Designing a minibinder for a VapC family toxin

The target is a type II toxin-antitoxin system VapC family toxin from an Acidobacteriota bacterium.

Target sequence: MSKPTSVLDSSAILAVLNAENGATNVEPLLSRSIVSSVNVAEVLTKLVERNISLKNALENFLKLGLKIVEFDVNQAAKVAELRPVTKHLGLSLGDRSCLSLAISENITAVTADKIWSSLNLCKVKVIR

Starting binder: MRSREEIIRLARELARVNEELFRFVKTGFPDSPESRREFLRLFRLQLRLVSRLMEAVEREEREA

The two are predicted to dock like this:
């Protein structure tokens, strides 16, 4: 099991699923990336809203090749710690969950949201 | 009437895509770049076909 190179936020994963601009920058990373279970919940919610059964959405999601990191109380504390330094950008719980993993693992956070490029918390790859 | 024909066509396309995705379930994780690209193509297509089918069904219900 190789060390992951990236943490993907929900927007990067959705860009892949929707074939949005920048998806081709994420596709080669899928087998080497981790994702917080908070971001997984966001993606699965979007798929359910699009009338994909939860069973189908989860089965297909798991075949994307991402390693899912379960969200625990230590991560919750790190996410809360990020609020003051990210407040001006309006980053969600899911955004801060992705960032907290990138910081703790010392790897790149991958996002479709250009606002993240102004952060000085970790390496950020903006895919479009 | 055209909505009904479209519903049938979309349902057949979705069934074919679902069958191909089911093959990935039976063979496990797509472990080559080529199989990952094919899986992703099918998953994207499934998502679009479901959306289009739901739109066609809703249109048919409004016309009834």
């Amino acid at each position: 099991m190789s060390k992951p190179t990236s943490v993907l936020d929900s927007s990067a994963i959705l860009a892949v699923l929707n074939a949005e601009n920048g998806a081709t920058n994420v596709e080669p990373l899928l087998s080497r990336s981790i994702v917080s279970s908070v971001n997984v919940a966001e993606v699965l919610t979007k798929l359910v809203e699009r009338n994909i059964s939860l069973k189908n959405a989860l089965e297909n999601f798991l075949k994307l090749g991402l390693k899912i990191v379960e969200f625990d109380v230590n991560q919750a504390a790190k996410v809360a710690e990020l609020r003051p330094v990210t407040k001006h950008l309006g980053l969600s719980l899911g955004d801060r969950s992705c960032l907290s993993l990138a910081i703790s693992e010392n790897i790149t956070a991958v996002t479709a949201d250009k606002i993240w490029s102004s952060l000085n918390l970790c390496k950020v790859k903006v895919i479009r | 009437m055209r909505s009904r024909e479209e519903i049938i066509r979309l349902a057949r396309e979705l069934a074919r895509v679902n069958e191909e995705l089911f093959r990935f379930v039976k063979t496990g994780f797509p472990d080559s770049p080529e199989s990952r690209r094919e899986f992703l193509r099918l998953f994207r297509l499934q998502l679009r076909l479901v959306s289009r089918l739901m739109e066609a069904v809703e249109r048919e219900e409004r016309e009834a």

All structures and binding changes described here are computer predictions, not lab measurements.

1. Problem: What happens when the binder takes G to E at position 28 and R to M at position 44? Its loop residue G28 grazes target K63, while R44, in helix 2, hydrogen-bonds to the target's V16 backbone, touches L17 and A19, and forms a salt bridge with E27. Solution: The mutant underperforms the start in silico and is dropped. It cannot be placed reliably on the target. Losing R44's polar bonds may matter, but the swaps are not tested separately.

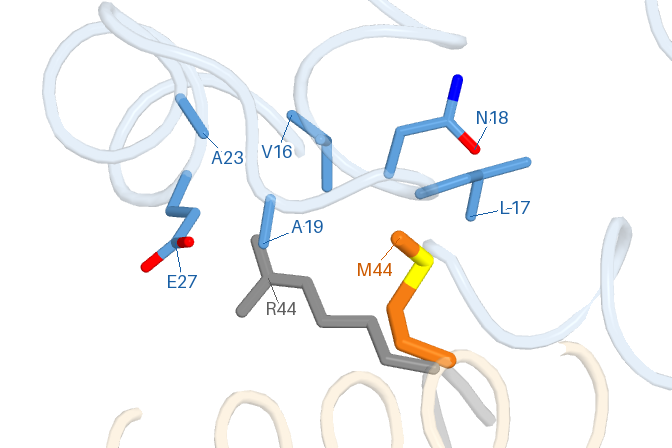
R to M at position 44, overlaid on the earlier pose, with the old side chain gray, the new one orange, and target residues including V16, L17 and E27 blue. In every panel, a dashed line is a polar contact in that particular model; the text follows the consensus of the predictions, so the two can differ.

2. Problem: Binder L40, in helix 2, rests against target V16 and E27. What does L to A at position 40 do? Solution: It underperforms in silico, so the start stays. No dependable binding arrangement emerges, which suggests that alanine is too short to supply leucine's nonpolar contact.

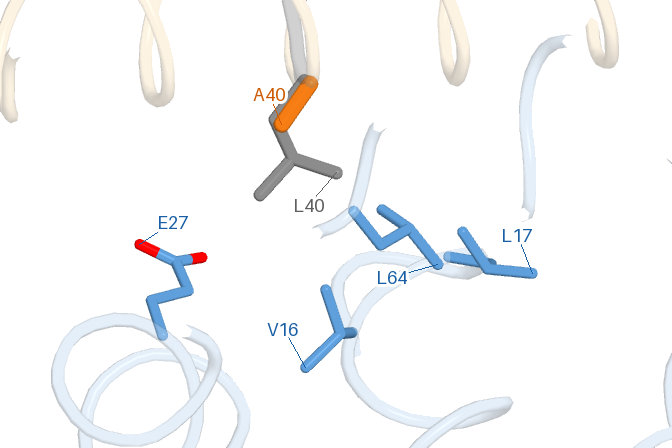
L to A at position 40, overlaid on the earlier pose near target V16 and E27.

3. Problem: The binder's loop residue F29 lies against target K63, L64 and G65. How does F to V at position 29 fare? Solution: This mutant outperforms the start in silico and becomes the best design so far. V29 touches only K63, and the binder's G28 backbone gains a hydrogen bond to that lysine. A smaller side chain may let the loop settle more favorably.

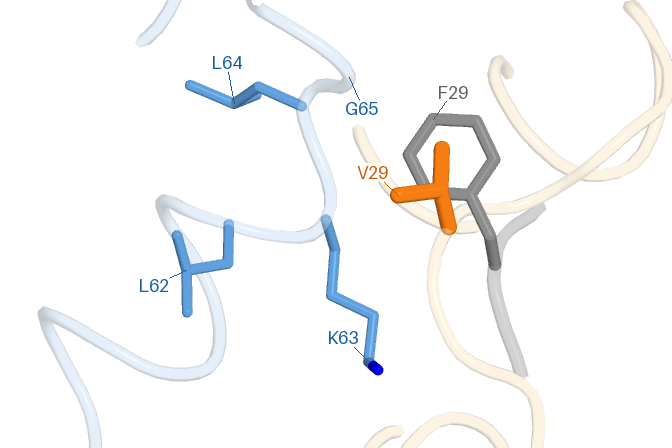
F to V at position 29, beside target K63, L64 and G65.

4. Problem: What about F to W at position 43, where the binder's helix 2 meets target L17 and N60? Solution: Tryptophan outperforms phenylalanine in silico and is carried forward. It keeps those contacts and reaches target L47, F61 and L64, although binder Q46 loses its hydrogen bond to N60. The larger ring system probably fills this mostly hydrophobic pocket more completely.

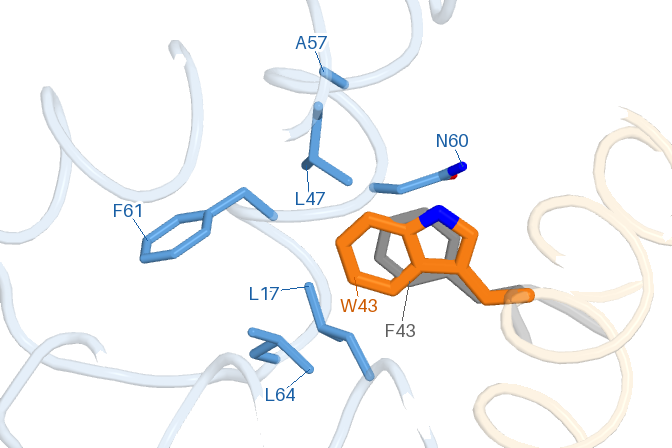
F to W at position 43, among target L17, L47, N60, F61 and L64.

5. Problem: Further along helix 2, binder L47 touches the target's L17, L47 and I52, and binder M54 touches N51. What comes of L to I at position 47 with M to Y at position 54? Solution: The pair outperforms the best design so far in silico, and both swaps stay. I47 touches only target L47, Y54 lies against N51, and binder R44 picks up contact with L17. These contacts do not clearly explain the gain or show which swap provides it.

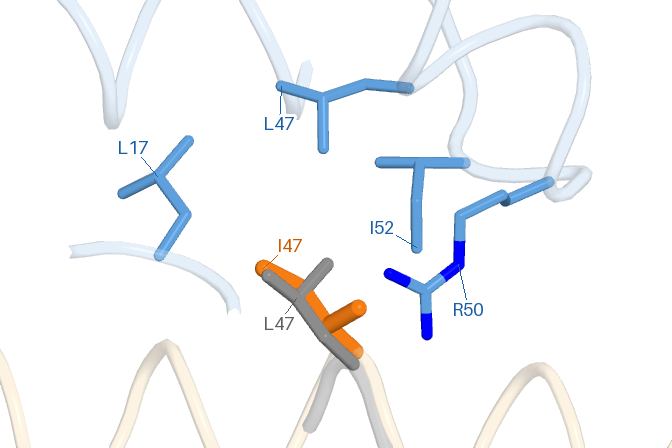
L to I at position 47, near target L17, L47 and I52.

6. Problem: What follows from V to H at position 29, F to Y at position 39, R to V at position 44 and Q to N at position 46? Binder V29 touches target K63, F39 touches N60 and K63, R44 engages V16, L17, A19 and E27, and Q46 hydrogen-bonds to N56. Solution: The mutant underperforms badly in silico and is discarded. With no trustworthy placement to inspect, lost hydrogen bonds at positions 44 and 46 are only one possible cause.

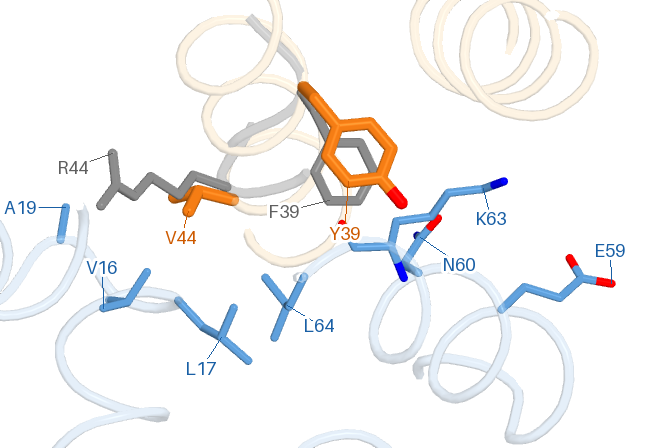
R to V at position 44 and F to Y at position 39, overlaid on the earlier pose near target V16, L17, N60 and K63.

7. Problem: Binder F39 sits against target N60 and K63, and binder Y54 against N51. How do F to Y at position 39 and Y to N at position 54 play out? Solution: In silico, they underperform by a wide margin, and neither is kept. Yet Y39 hydrogen-bonds to the side chain and backbone of target N60, and N54 to N51 and the R50 backbone. The new bonds may not repay the cost of pulling polar groups out of water.

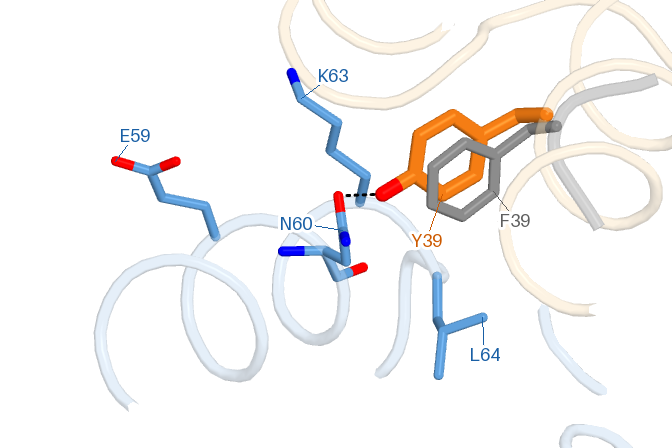
F to Y at position 39, beside target N60 and K63.

8. Problem: Binder W43 nestles among target L17, L47, N60, F61 and L64. What does W to Y at position 43 change? Solution: Tyrosine greatly underperforms in silico, so W43 stays. Y43 still touches L17 and N60 and hydrogen-bonds to the target's A57 backbone, but no longer reaches L47, F61 or L64. A polar bond seems a poor trade for that hydrophobic contact.

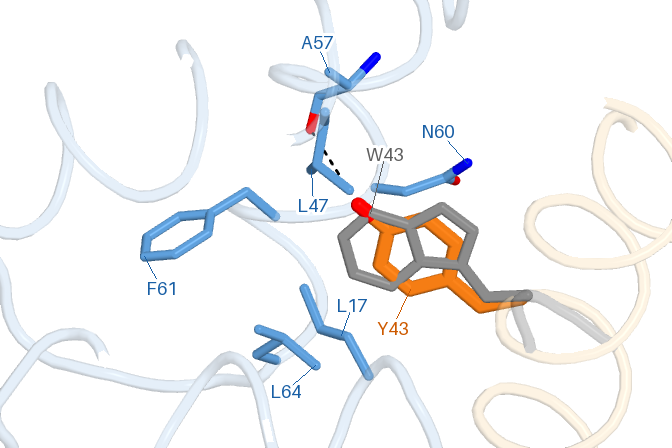
W to Y at position 43, among target L17, A57, N60 and F61.

9. Problem: In that same target pocket, what is the effect of W to Q at position 43? Solution: This mutant underperforms severely in silico and is set aside. It finds no convincing position on the target, plausibly because flexible, polar glutamine lacks tryptophan's broad nonpolar face.

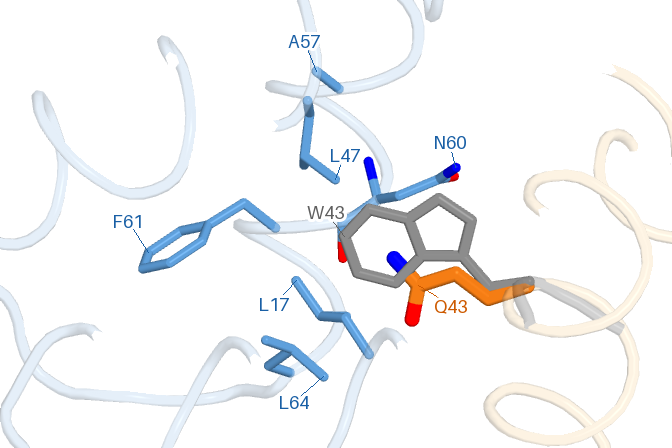
W to Q at position 43, with target L17, L47, F61 and L64.

10. Problem: What if the binder combines F to L at position 24, V to I at position 25, L to S at position 40 and Y to L at position 54? The backbones of F24 and V25, in helix 1, hydrogen-bond to target K63, while L40 touches V16 and E27, and Y54 touches N51. Solution: The combination heavily underperforms in silico and is dropped. Its placement is uncertain. Shortening L40 is a suspect, given mutant 2, but the other swaps may contribute.

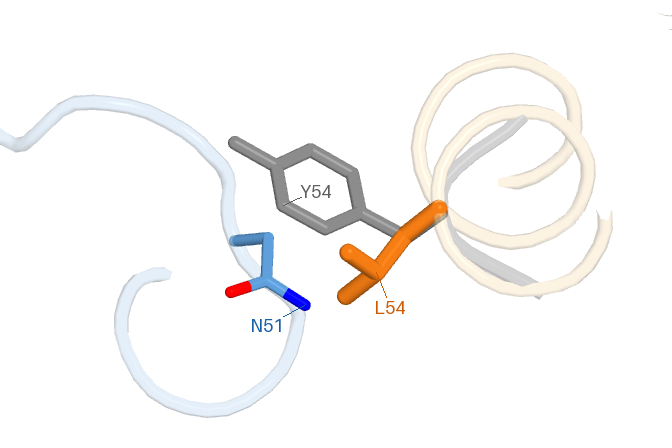
Y to L at position 54, overlaid on the earlier pose beside target N51.

11. Problem: Binder L21, in helix 1, only brushes target N60. How does L to V at position 21 turn out? Solution: Valine underperforms in silico, and leucine remains. V21 brushes N60 too, and binder Q46 regains a hydrogen bond to it, so the contacts do not explain the loss. Valine's weaker preference for helices could play a part.

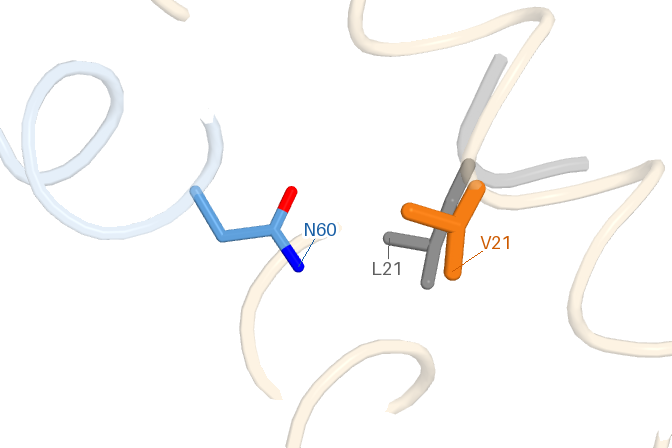
L to V at position 21, near target N60.

12. Problem: What results from W to N at position 43, where the binder's ring spans target L17, L47, N60, F61 and L64? Solution: The mutant falls far behind the best design so far in silico and is rejected. N43 contacts only N60, forming a hydrogen bond, and the binder shifts: its L40, R44 and Q46 lose contact or bonding with target V16, L17 and N56, respectively. Tryptophan appears to anchor the surrounding helix.

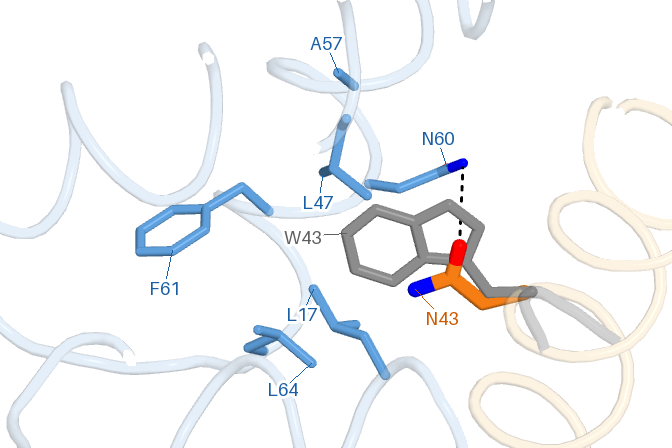
W to N at position 43, with target L17, N60, F61 and L64.

13. Problem: What do I to A at position 8, V to A at position 25, V to T at position 50 and Y to M at position 54 do together? Binder I8 has no lasting target contact, V25's backbone bonds to target K63, V50 touches N51 and I52, and Y54 touches N51. Solution: The mutant roughly ties in silico and is not adopted. T50 and M54 keep the same partners, while A25 only skims K63. Threonine resembles valine in shape, which may help preserve the fit.

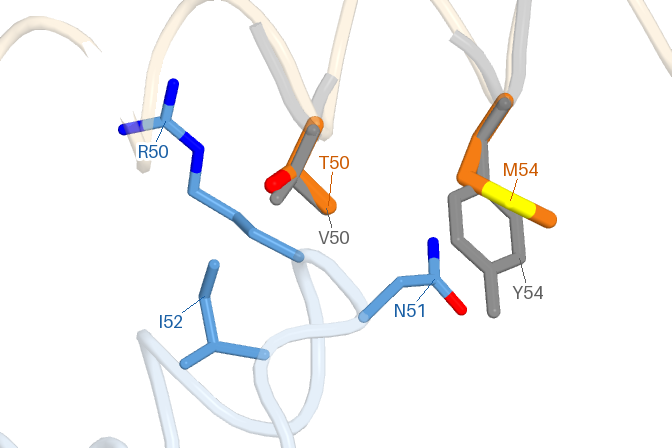
V to T at position 50 and Y to M at position 54, beside target R50, N51 and I52.

14. Problem: How does the binder respond to R to E at position 4, R to K at position 36, E to R at position 38 and R to Q at position 44? Of these, only R44 steadily engages the target, at V16, L17, A19 and E27. Solution: The mutant outperforms the best design so far in silico and replaces it. Q44 keeps the V16 backbone bond and L17 contact, while binder R41 takes over the E27 salt bridge. Binder W43 adds target A57, K36 grazes S31, and P30 leaves K63. Sharing R44's former duties between neighbors may help, though no swap can be credited alone.

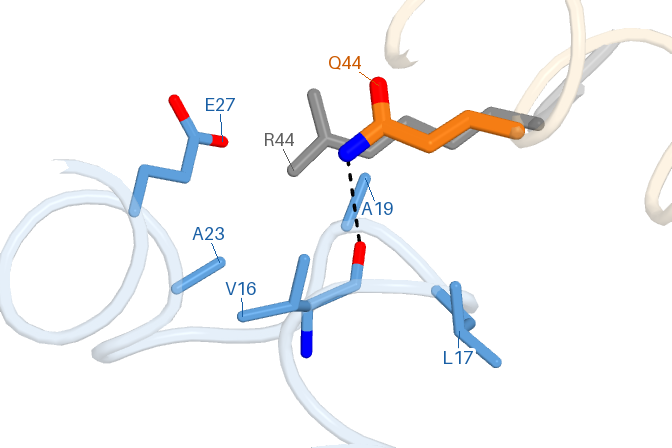
R to Q at position 44, near target V16, L17 and E27.

15. Problem: Binder E61, near the end of helix 2, makes no persistent target contact. Does E to R at position 61 matter? Solution: Performance is about level in silico, so E61 stays. R61 finds no partner either, which probably explains why reversing the charge does so little.

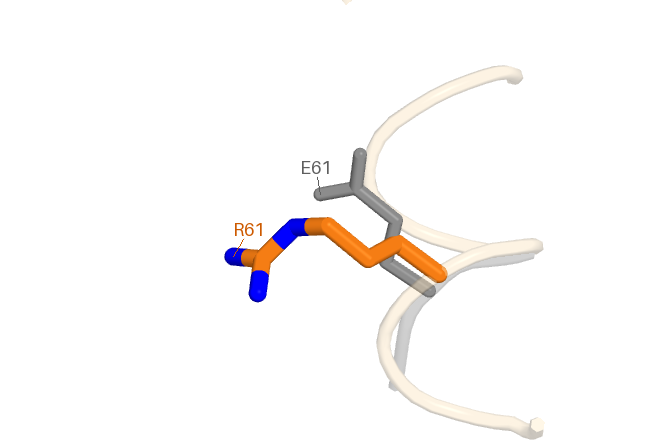
E to R at position 61, with no target residue close enough to draw.

16. Problem: What about A to S at position 11, a helix 1 site with no regular target partner? Solution: The mutant roughly matches the best design so far in silico and is not kept. Serine also stays out of the interface, so its hydroxyl presumably has little to offer.

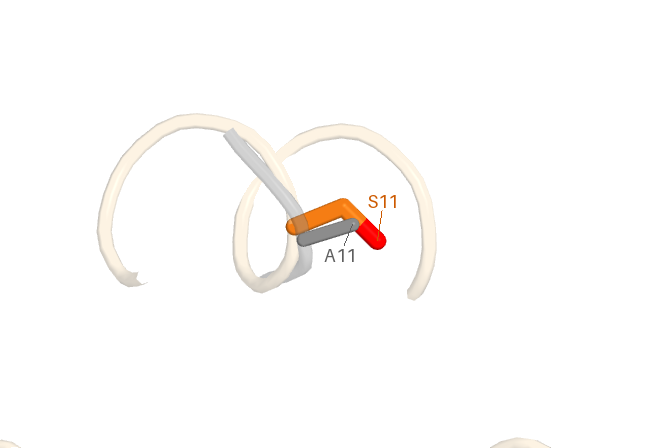
A to S at position 11, with no target residue within drawing range.

17. Problem: What happens with F to Y at position 39, L to Y at position 40, Q to Y at position 44 and Y to N at position 54? Binder F39 touches target N60 and K63, L40 touches V16 and E27, Q44 engages V16 and L17, and Y54 touches N51. Solution: In silico, this mutant underperforms sharply and is abandoned. No reliable complex is predicted. The tyrosines may crowd the interface, but the swaps at 39 and 54 already fare poorly together in mutant 7.

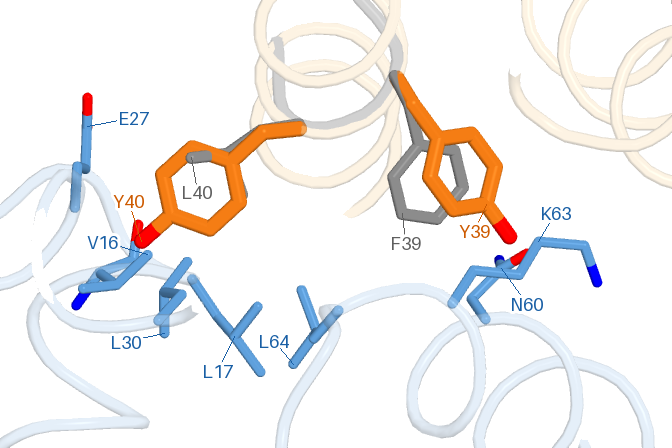
L to Y at position 40 and F to Y at position 39, overlaid on the earlier pose near target V16, E27, N60 and K63.

18. Problem: Binder T27, at the end of helix 1, has no stable contact with the target. What does T to I at position 27 bring? Solution: It comes out about even in silico, and T27 is retained. Isoleucine likewise makes no steady contact, so its extra nonpolar surface likely goes unused.

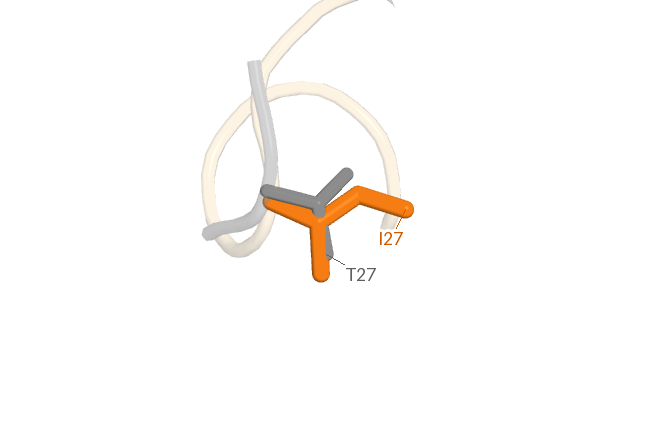
T to I at position 27, with no target residue near enough to show.

19. Problem: Binder F24 now just grazes target K63, while W43 contacts L17, L47, A57, N60, F61 and L64. How do F to R at position 24 and W to Q at position 43 fare? Solution: They underperform drastically in silico and are discarded. The binder has no credible placement, as in mutant 9, so losing tryptophan could be enough to explain it.

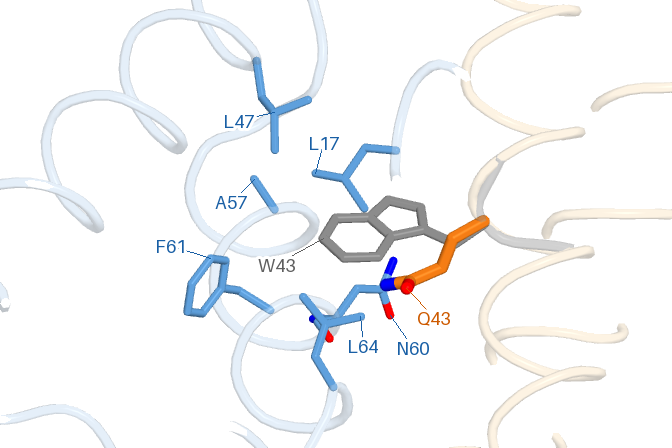
W to Q at position 43, overlaid on the earlier pose among target L17, L47, F61 and L64.

The best design overall is mutant 14, which also carries the swaps from mutants 3, 4 and 5 and far outperforms the start in silico.

Final binder: MRSEEEIIRLARELARVNEELFRFVKTGVPDSPESKRRFLRLWQLQIRLVSRLYEAVEREEREA

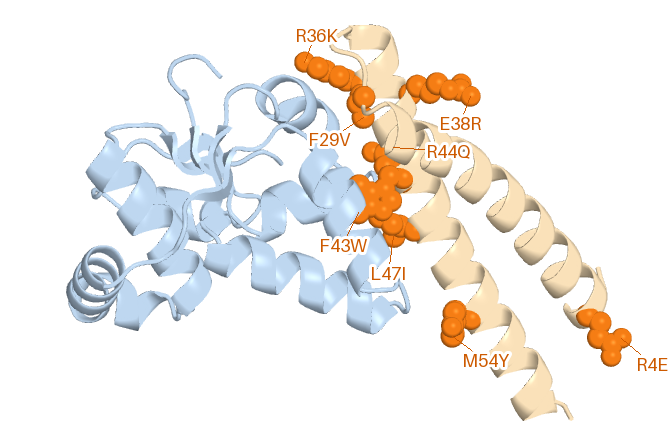
The final complex, with the target pale blue, the binder pale orange, and side chains that differ from the start as orange spheres.

The predictions favor a binder whose helix 2 sets tryptophan at position 43 into the target pocket of L17, L47, A57, N60, F61 and L64. Phenylalanine does less well there, and tyrosine, glutamine and asparagine do far worse. Nearby, they favor leucine over alanine at position 40, against target V16 and E27. The best design also uses F39 against target N60 and K63, a hydrogen-bond donor at 44 for the V16 backbone, R41's positive charge for E27, and Q46 for N56.

Further along, binder I47, V50 and Y54 cover target L47, I52 and N51, and binder S51 hydrogen-bonds to R50. Positions 50 and 54 appear to tolerate some variation. In the loop by target K63, the predictions prefer compact valine to phenylalanine at position 29.

They argue against shrinking W43 or L40, against valine at position 21, and against giving up hydrophobic contact merely to add hydrogen bonds. Every mutant with tyrosine at position 39 also fares poorly, although that swap is never tested alone.